# Designing a minibinder against the Dictyostelium archease-like protein

The binder covers a helix of the archease-like protein from Dictyostelium discoideum, together with parts of the neighboring loops and strands. This surface combines acidic side chains with aromatic and small polar ones.

Target sequence: MESYGLGQLKNFEYLDHTADIMFHTWGKDLKEALEQMVLIMNNYMVELDSVELDDSATEQTISVNGHDMDSLLFALLDEFLFVFSTEFIIFKQVQIISFDRENFSIKAIGKGVELDKSKHTTGTEIKAITYSCMKIEENPDKSDIHVIVDI

Starting minibinder, 73 residues: GPLSPLDIIRIVIKKYKKLFLKNGLDLKESKALAREYFYAVLANEGDEEKASKLVAEFKEKMKKLYDEKLAAQ

A model of the two together, with the target as the first chain:
Amino acid sequence: MESYGLGQLKNFEYLDHTADIMFHTWGKDLKEALEQMVLIMNNYMVELDSVELDDSATEQTISVNGHDMDSLLFALLDEFLFVFSTEFIIFKQVQIISFDRENFSIKAIGKGVELDKSKHTTGTEIKAITYSCMKIEENPDKSDIHVIVDI
Amino acid sequence: GPLSPLDIIRIVIKKYKKLFLKNGLDLKESKALAREYFYAVLANEGDEEKASKLVAEFKEKMKKLYDEKLAAQ
């Protein structure tokens, strides 16, 4: 005779969920790893090898703030994703020009072109940046970043 | 085909970004407003009536914000 008064699992189902993908980038320092993360996010949506920076290329300055390093990383990726989602600009070059670790702010310059489906090889649309399994690892000569995005 | 609510809000966001930049206006508030409404419209993409109402509300609020910022300059 089993004598436990707790309910047993019985009324459940698992439902299909939107797929996600984990990005992993690295660099000699965190600045470089962050720049790579923005670029790999763009590359996932549009293959950067199919993009040429011609006379139509434009530059944008992106300024973001957070309250800790994870939220700053989130804000950086979310802002670049927002520009792609609203303006369809594919950034092939990204440079962080200001990185304030004390106040959690980043200013970056992105250079890119408008999406042209007749020229560019499109990949998968990213719907959202997530905090799931987000990880920033800094070592003296290498920094690594992991981010999961919804697709 | 006809412009969807998502198509329309993209056009409006780009229009006001250009207007703010042309007039030297700070973008922080306009970007926050644009982000809020863009994602609200996206979340309601399957409900065209609700998405269209969100776009109309965004247009009104963004115009008001622009006019206020321009007047305060």

All structures and binding effects here are computed estimates that would need confirming by experiment.

From binder helix 1, Arg10 hydrogen-bonds to the backbone of target Ser85 and rests against Thr86 and Phe88. Binder Lys14 touches target Glu87, while binder Lys17 forms a salt bridge with that glutamate and a hydrogen bond to target Gln60. From helix 2, Lys31 pairs with target Glu79, and Arg35 with target Asp78 and Glu79. Binder Arg35, Phe38 and Tyr39 gather around target Phe82.

Each trial mutates the best design so far, called the reference, and is compared with it. The starting design is the first reference.

## Trial 1: Leu21Gln/Lys31Met

With Leu21Gln/Lys31Met, predicted binding deteriorates versus the reference. Uncharged Met31 loses the salt bridge to target Glu79, while position 21 in helix 1 has no steady target contact either way. New links from binder Lys14 to target Glu114 and binder Tyr39 to target Asp78 do not compensate. The lost charge pair is a plausible cause, though neither mutation is isolated.

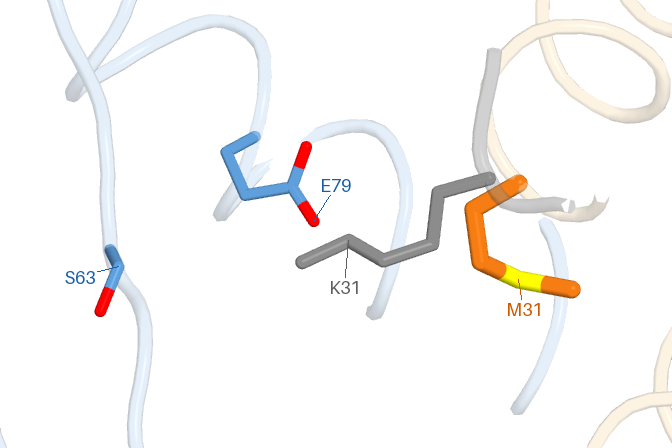
Lys31Met near target Ser63 and Glu79, with the old side chain gray, the new one orange and target residues blue. Each close-up shows one of several predicted models, with close polar atoms joined by dashes; a bond that most other predictions lack is treated as absent in the text.

## Trial 2: Arg10Tyr

If the binder undergoes Arg10Tyr, its complex is predicted to form far less readily. The variant has no reliable placement on the target. A rigid, neutral ring probably cannot reproduce arginine's combination of a hydrogen bond to target Ser85 and contact with Thr86 and Phe88.

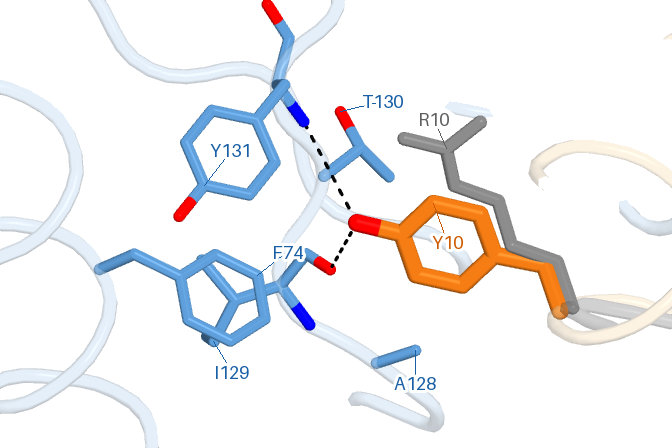
Arg10Tyr, with the old binder laid onto the new pose, near target Phe74, Ile129 and Tyr131.

## Trial 3: Ser30Pro/Lys53Ala

The Ser30Pro/Lys53Ala variant is predicted to perform about on par with the reference, which is retained. These positions, in binder helices 2 and 3, hold no steady target contact before or after, although binder Lys31 now also leans against target Glu79. Proline often disrupts helices, but the pair shows no clear cost.

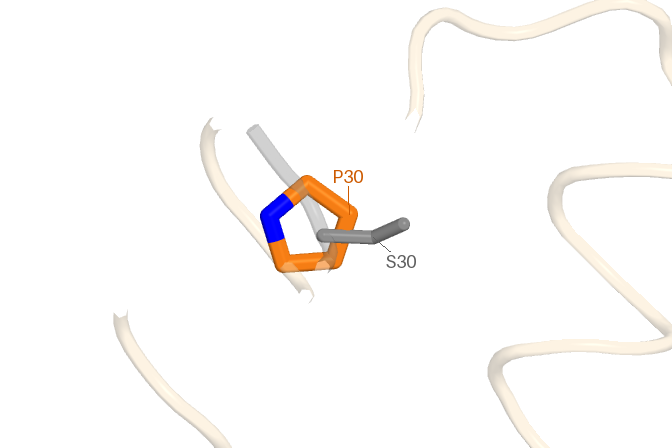
Ser30Pro, with no target residue close enough to draw.

## Trial 4: Arg10Leu/Lys17Arg

For Arg10Leu/Lys17Arg, the computed effect on binding is strongly unfavorable. The complex is too uncertain to assign new contacts. Arg17 keeps the charge that paired with target Glu87, whereas the Leu10 side chain cannot hydrogen-bond to target Ser85, making position 10 the likelier, though unproven, cause.

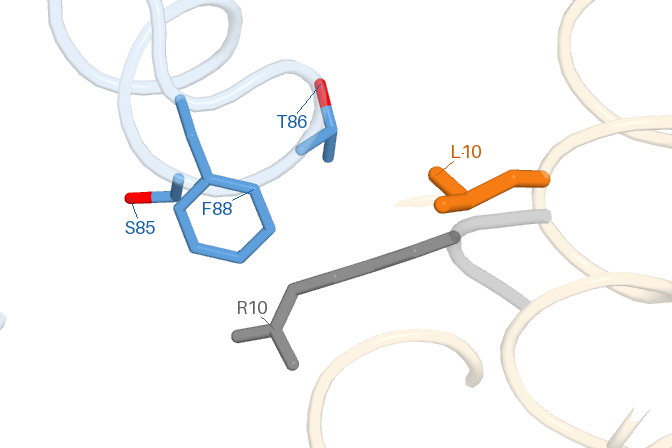
Arg10Leu beside target Ser85, Thr86 and Phe88.

## Trial 5: Val12Leu

Val12Leu is expected to leave binding essentially unchanged, and it is not carried forward. Neither hydrophobic side chain at this helix 1 position steadily engages the target. Binder Lys14 gains a salt bridge to target Glu114 without evident benefit.

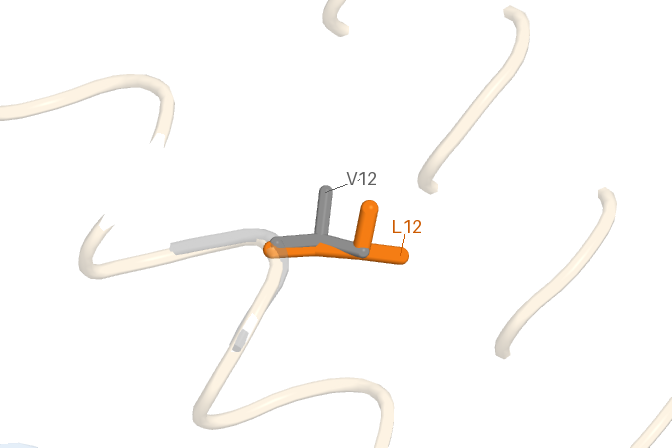
Val12Leu, with no target residue within drawing range.

## Trial 6: Lys15Glu

Benchmarked against the reference, Lys15Glu ranks about equally for predicted binding and is not kept. Position 15 in helix 1 stays out of the interface, which may explain why charge reversal is tolerated. Elsewhere, binder Lys17 settles against target Glu87, and binder Arg10 loses touch with target Thr86.

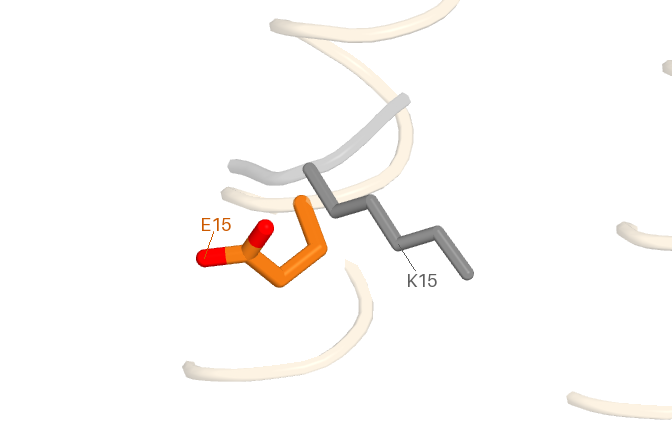
Lys15Glu, with no target residue near enough to show.

## Trial 7: Arg10His/Lys17Asn

With Arg10His/Lys17Asn, modelled binding deteriorates sharply. No dependable pose emerges. Both replacements are shorter and largely uncharged, so helix 1 plausibly loses its polar links to target Ser85, Gln60 and Glu87. Their separate effects are unknown.

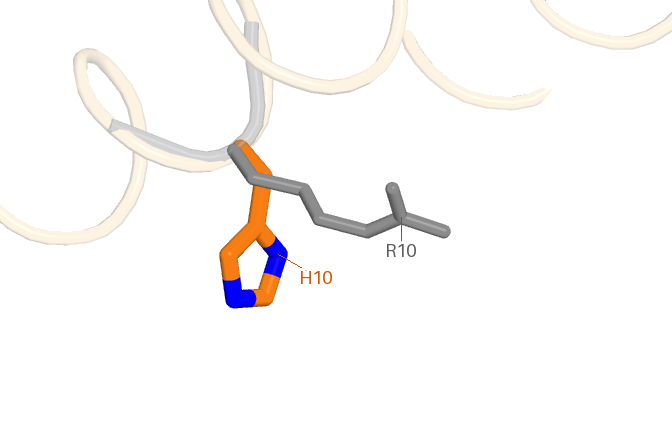
Arg10His, with the old binder laid onto the new pose and no target residue close enough to draw.

## Trial 8: Lys31Tyr

If the binder carries Lys31Tyr, its complex is expected to form less readily. Its position on the target becomes uncertain. Like methionine, tyrosine cannot form lysine's salt bridge to target Glu79, which suggests that positive charge matters here.

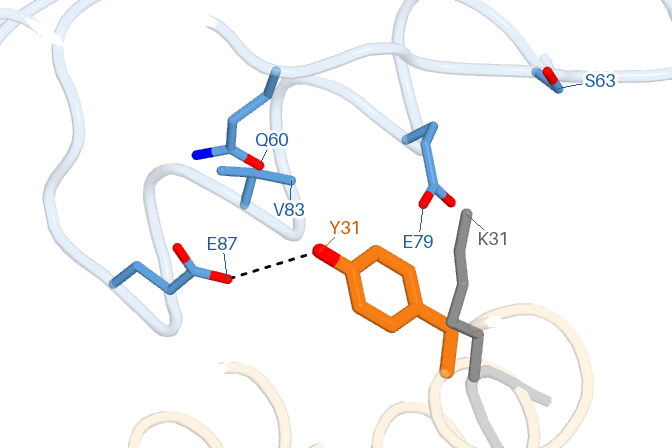
Lys31Tyr among target residues including Glu79, Val83 and Glu87.

## Trial 9: Arg10Gln/Tyr39Arg

The Arg10Gln/Tyr39Arg variant is predicted to perform worse than the reference. Glutamine can donate hydrogen bonds but lacks arginine's reach and charge, and the helix 2 mutation removes a ring that lay against target Phe82. Either could matter, and the new pose is too doubtful to say which.

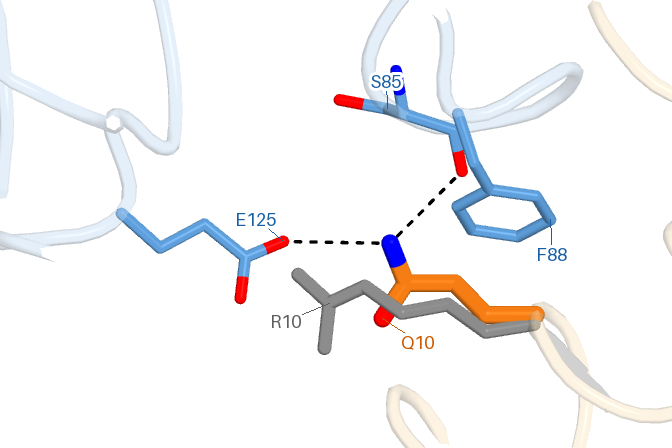
Arg10Gln, with the old binder laid onto the new pose, near target Ser85, Phe88 and Glu125.

## Trial 10: Ile13Val

The computed verdict on Ile13Val is strongly unfavorable. Ile13, in helix 1, only grazes target Phe82 and Thr86, yet the valine variant cannot be placed reliably. Such light contacts do not explain so large a loss, though the missing carbon may help fill the interface or support neighboring side chains.

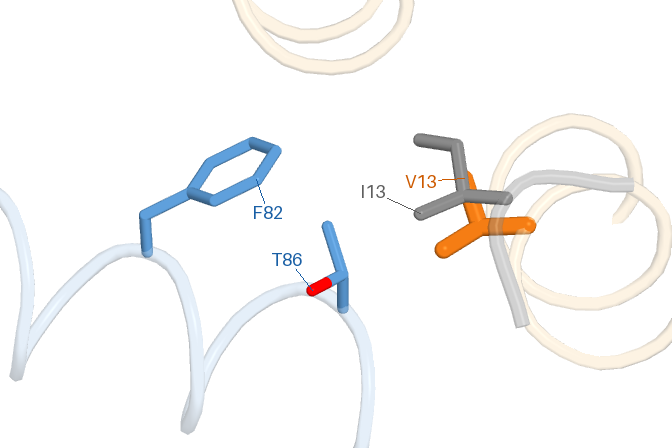
Ile13Val beside target Phe82 and Thr86.

## Trial 11: Leu19Glu/Lys31Arg

Leu19Glu/Lys31Arg is expected to strengthen binding greatly, and it becomes the reference. Binder Arg31 keeps the salt bridge to target Glu79 and adds contact with target Phe82, as suits a long side chain whose flat, charged tip can lie against a ring. Position 19 in helix 1 makes no steady target contact in either form. The contacts point to Arg31, but this trial cannot divide the credit.

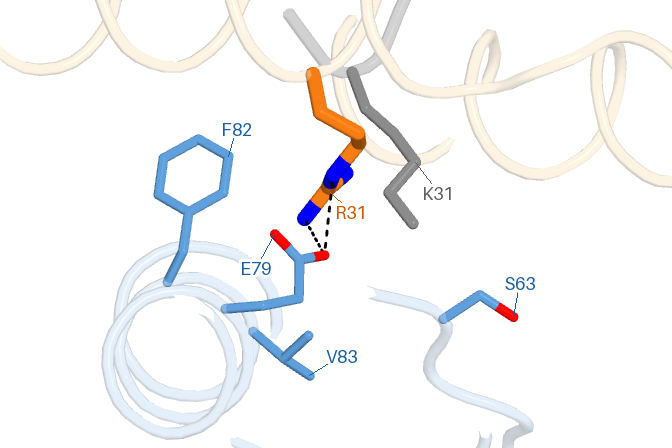
Lys31Arg with target Ser63, Glu79, Phe82 and Val83.

## Trial 12: Arg10Ile

Against the new reference, Arg10Ile ranks far lower for predicted binding. Isoleucine still touches target Thr86 and Phe88 but loses the hydrogen bond to Ser85, suggesting that nonpolar contact alone is insufficient. Binder Lys14 also leaves target Glu87. Added contacts from binder Lys17 and Arg31 to that glutamate, and from binder Tyr39 to target Asp78, do not offset the loss.

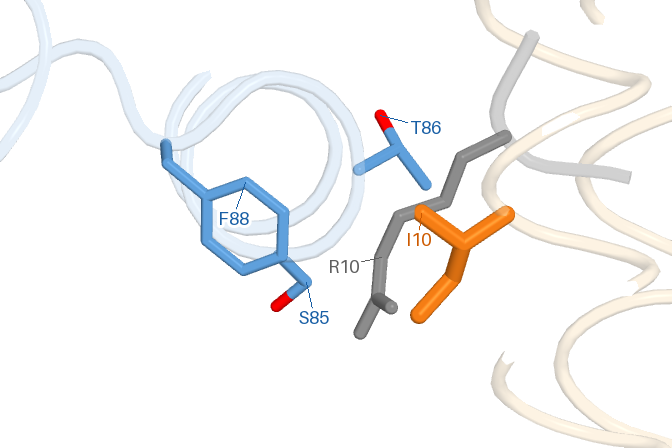
Arg10Ile beside target Ser85, Thr86 and Phe88.

## Trial 13: Arg35Leu

With Arg35Leu, predicted binding falls steeply. Arginine at this helix 2 position bridges target Asp78 and Glu79 while touching Phe82, and the leucine variant finds no convincing pose. The likely problem is that leucine offers these acids no countercharge.

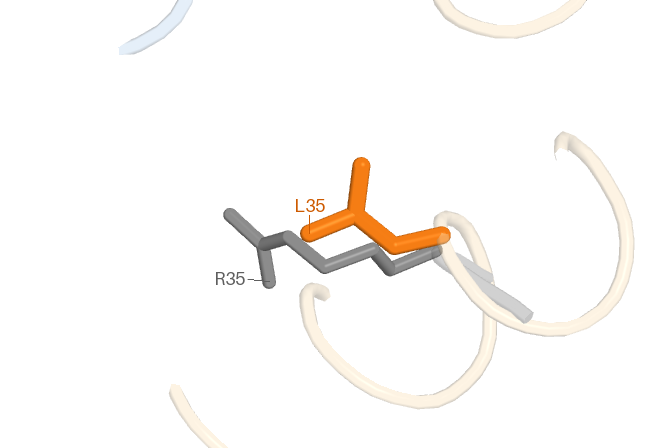
Arg35Leu, with the old binder laid onto the new pose and no target residue within drawing range.

## Trial 14: Arg35Lys

If the binder undergoes Arg35Lys, its complex is predicted to form more readily, and the mutation joins the reference. Lysine preserves the salt bridges to target Asp78 and Glu79 and the contact with Phe82. Alongside the leucine result, this supports a need for positive charge, but the unchanged contacts do not explain lysine's advantage.

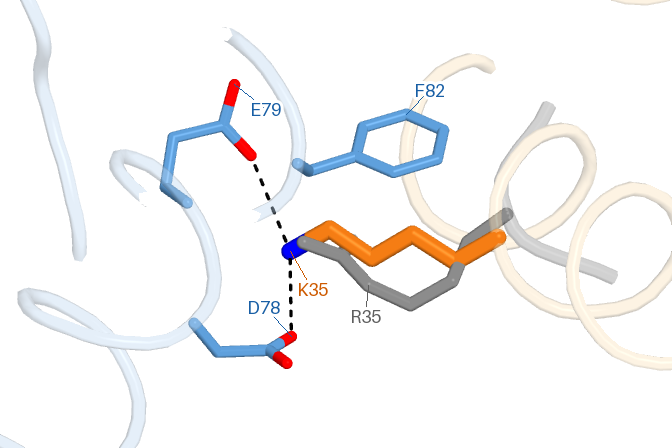
Arg35Lys with target Asp78, Glu79 and Phe82.

## Trial 15: Arg10Tyr/Arg31Trp

The Arg10Tyr/Arg31Trp variant is computed to perform far worse than the reference. Neutral rings replace the arginines that engaged target Ser85 and Glu79, and the resulting geometry is unreliable. Arg10Tyr is already very costly alone, so tryptophan's share is unclear.

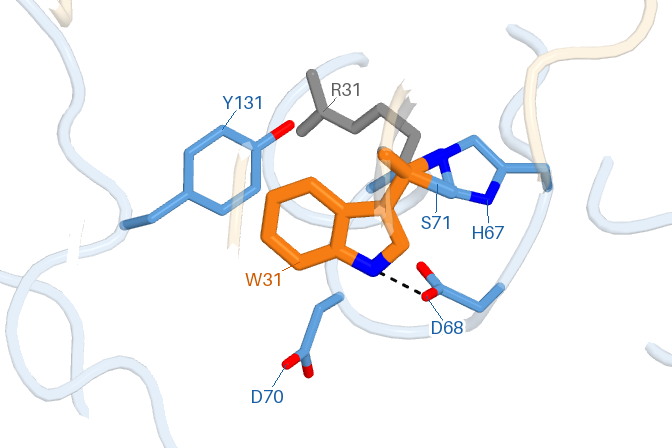
Arg31Trp, with the old binder laid onto the new pose, near target His67, Asp68, Asp70, Ser71 and Tyr131.

## Trial 16: Arg10Val

For Arg10Val, the predicted effect on binding is strongly unfavorable. Valine reaches target Thr86 but loses Phe88 and the hydrogen bond to Ser85, consistent with a side chain too short and nonpolar for this site. New contacts from binder Lys14, Lys17 and Lys28 to target Thr86, Glu87 and Asn65, respectively, do not rescue it.

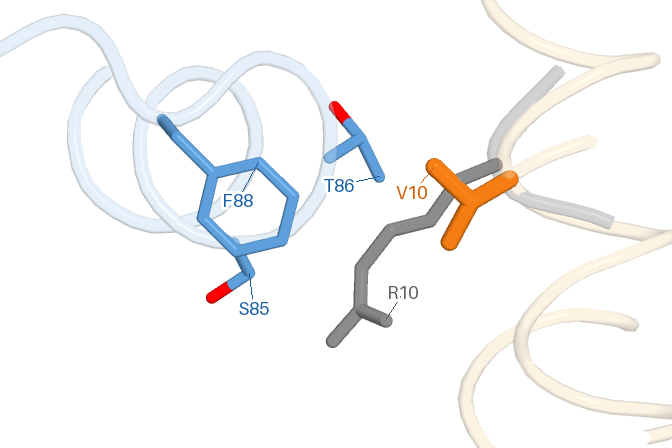
Arg10Val beside target Ser85, Thr86 and Phe88.

## Trial 17: Arg31Lys

Arg31Lys is expected to weaken binding, so arginine stays. Lysine pairs with and rests against target Glu79 but gives up Phe82, while binder Tyr39 gains a hydrogen bond to target Asp78. Because binder Glu19 remains, this reversal isolates a benefit of Arg31, probably its contact with the ring. It does not exclude a contribution from Glu19.

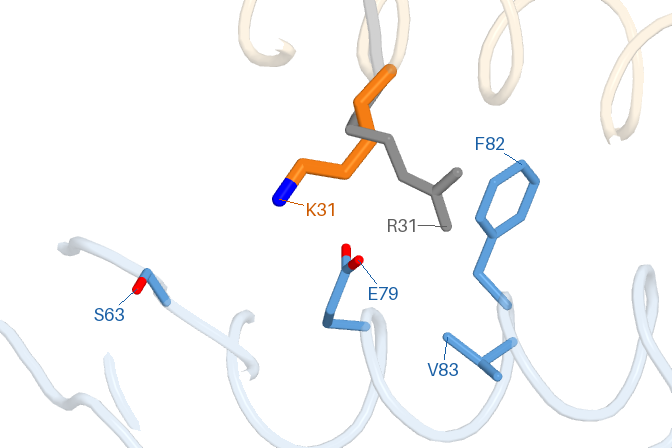
Arg31Lys with target Ser63, Glu79, Phe82 and Val83.

## Trial 18: Leu42Lys

Compared with the reference, Leu42Lys ranks higher for predicted binding and is carried forward. Leucine at this helix 2 position has no steady partner on the target, whereas lysine forms a salt bridge with Glu125 in a target loop. The gain likely comes from extending the interface to this acid.

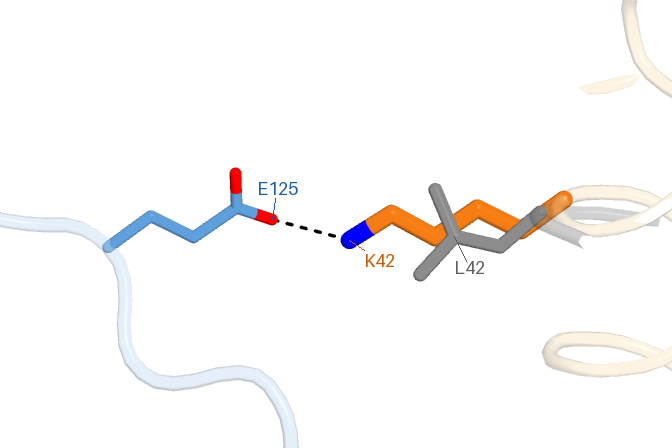
Leu42Lys beside target Glu125.

## The design with Leu19Glu/Lys31Arg/Arg35Lys/Leu42Lys

The best design overall carries these four mutations. It ranks far above the start for predicted binding, and its interface is modelled with confidence.

Final sequence: GPLSPLDIIRIVIKKYKKEFLKNGLDLKESRALAKEYFYAVKANEGDEEKASKLVAEFKEKMKKLYDEKLAAQ

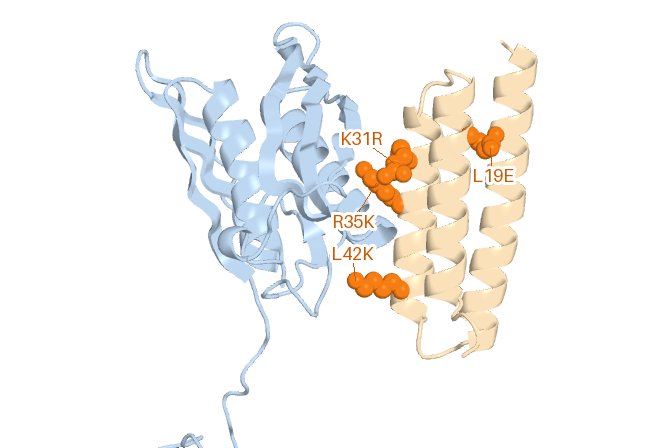
The whole final complex, with the target pale blue, the binder pale orange and side chains that differ from the start as orange spheres.

## What this target wants from a binder

The predictions favor a hydrophobic center surrounded by positive charges. Binder Ile13, Ala34 and Phe38 cover target Phe82, and Ile13 and Phe38 also meet target Thr86. Ala34 and Phe38 are never varied, so their roles rest on the modelled contacts alone.

On helix 1, arginine is favored at position 10, apparently because it reaches the backbone of target Ser85 while lying against Thr86 and Phe88. Binder Lys14 and Lys17 engage target Glu87, though neither is tested alone. On helix 2, the preferences are arginine at 31 for target Glu79 and Phe82, lysine at 35 for target Asp78 and Glu79, and lysine at 42 for target Glu125.

The predictions argue against replacing binder Arg10, trimming Ile13 to valine, removing the charge at 31 or 35, or treating lysine and arginine as interchangeable. The mutations tried outside the interface at binder positions 12, 15, 30 and 53 make little predicted difference.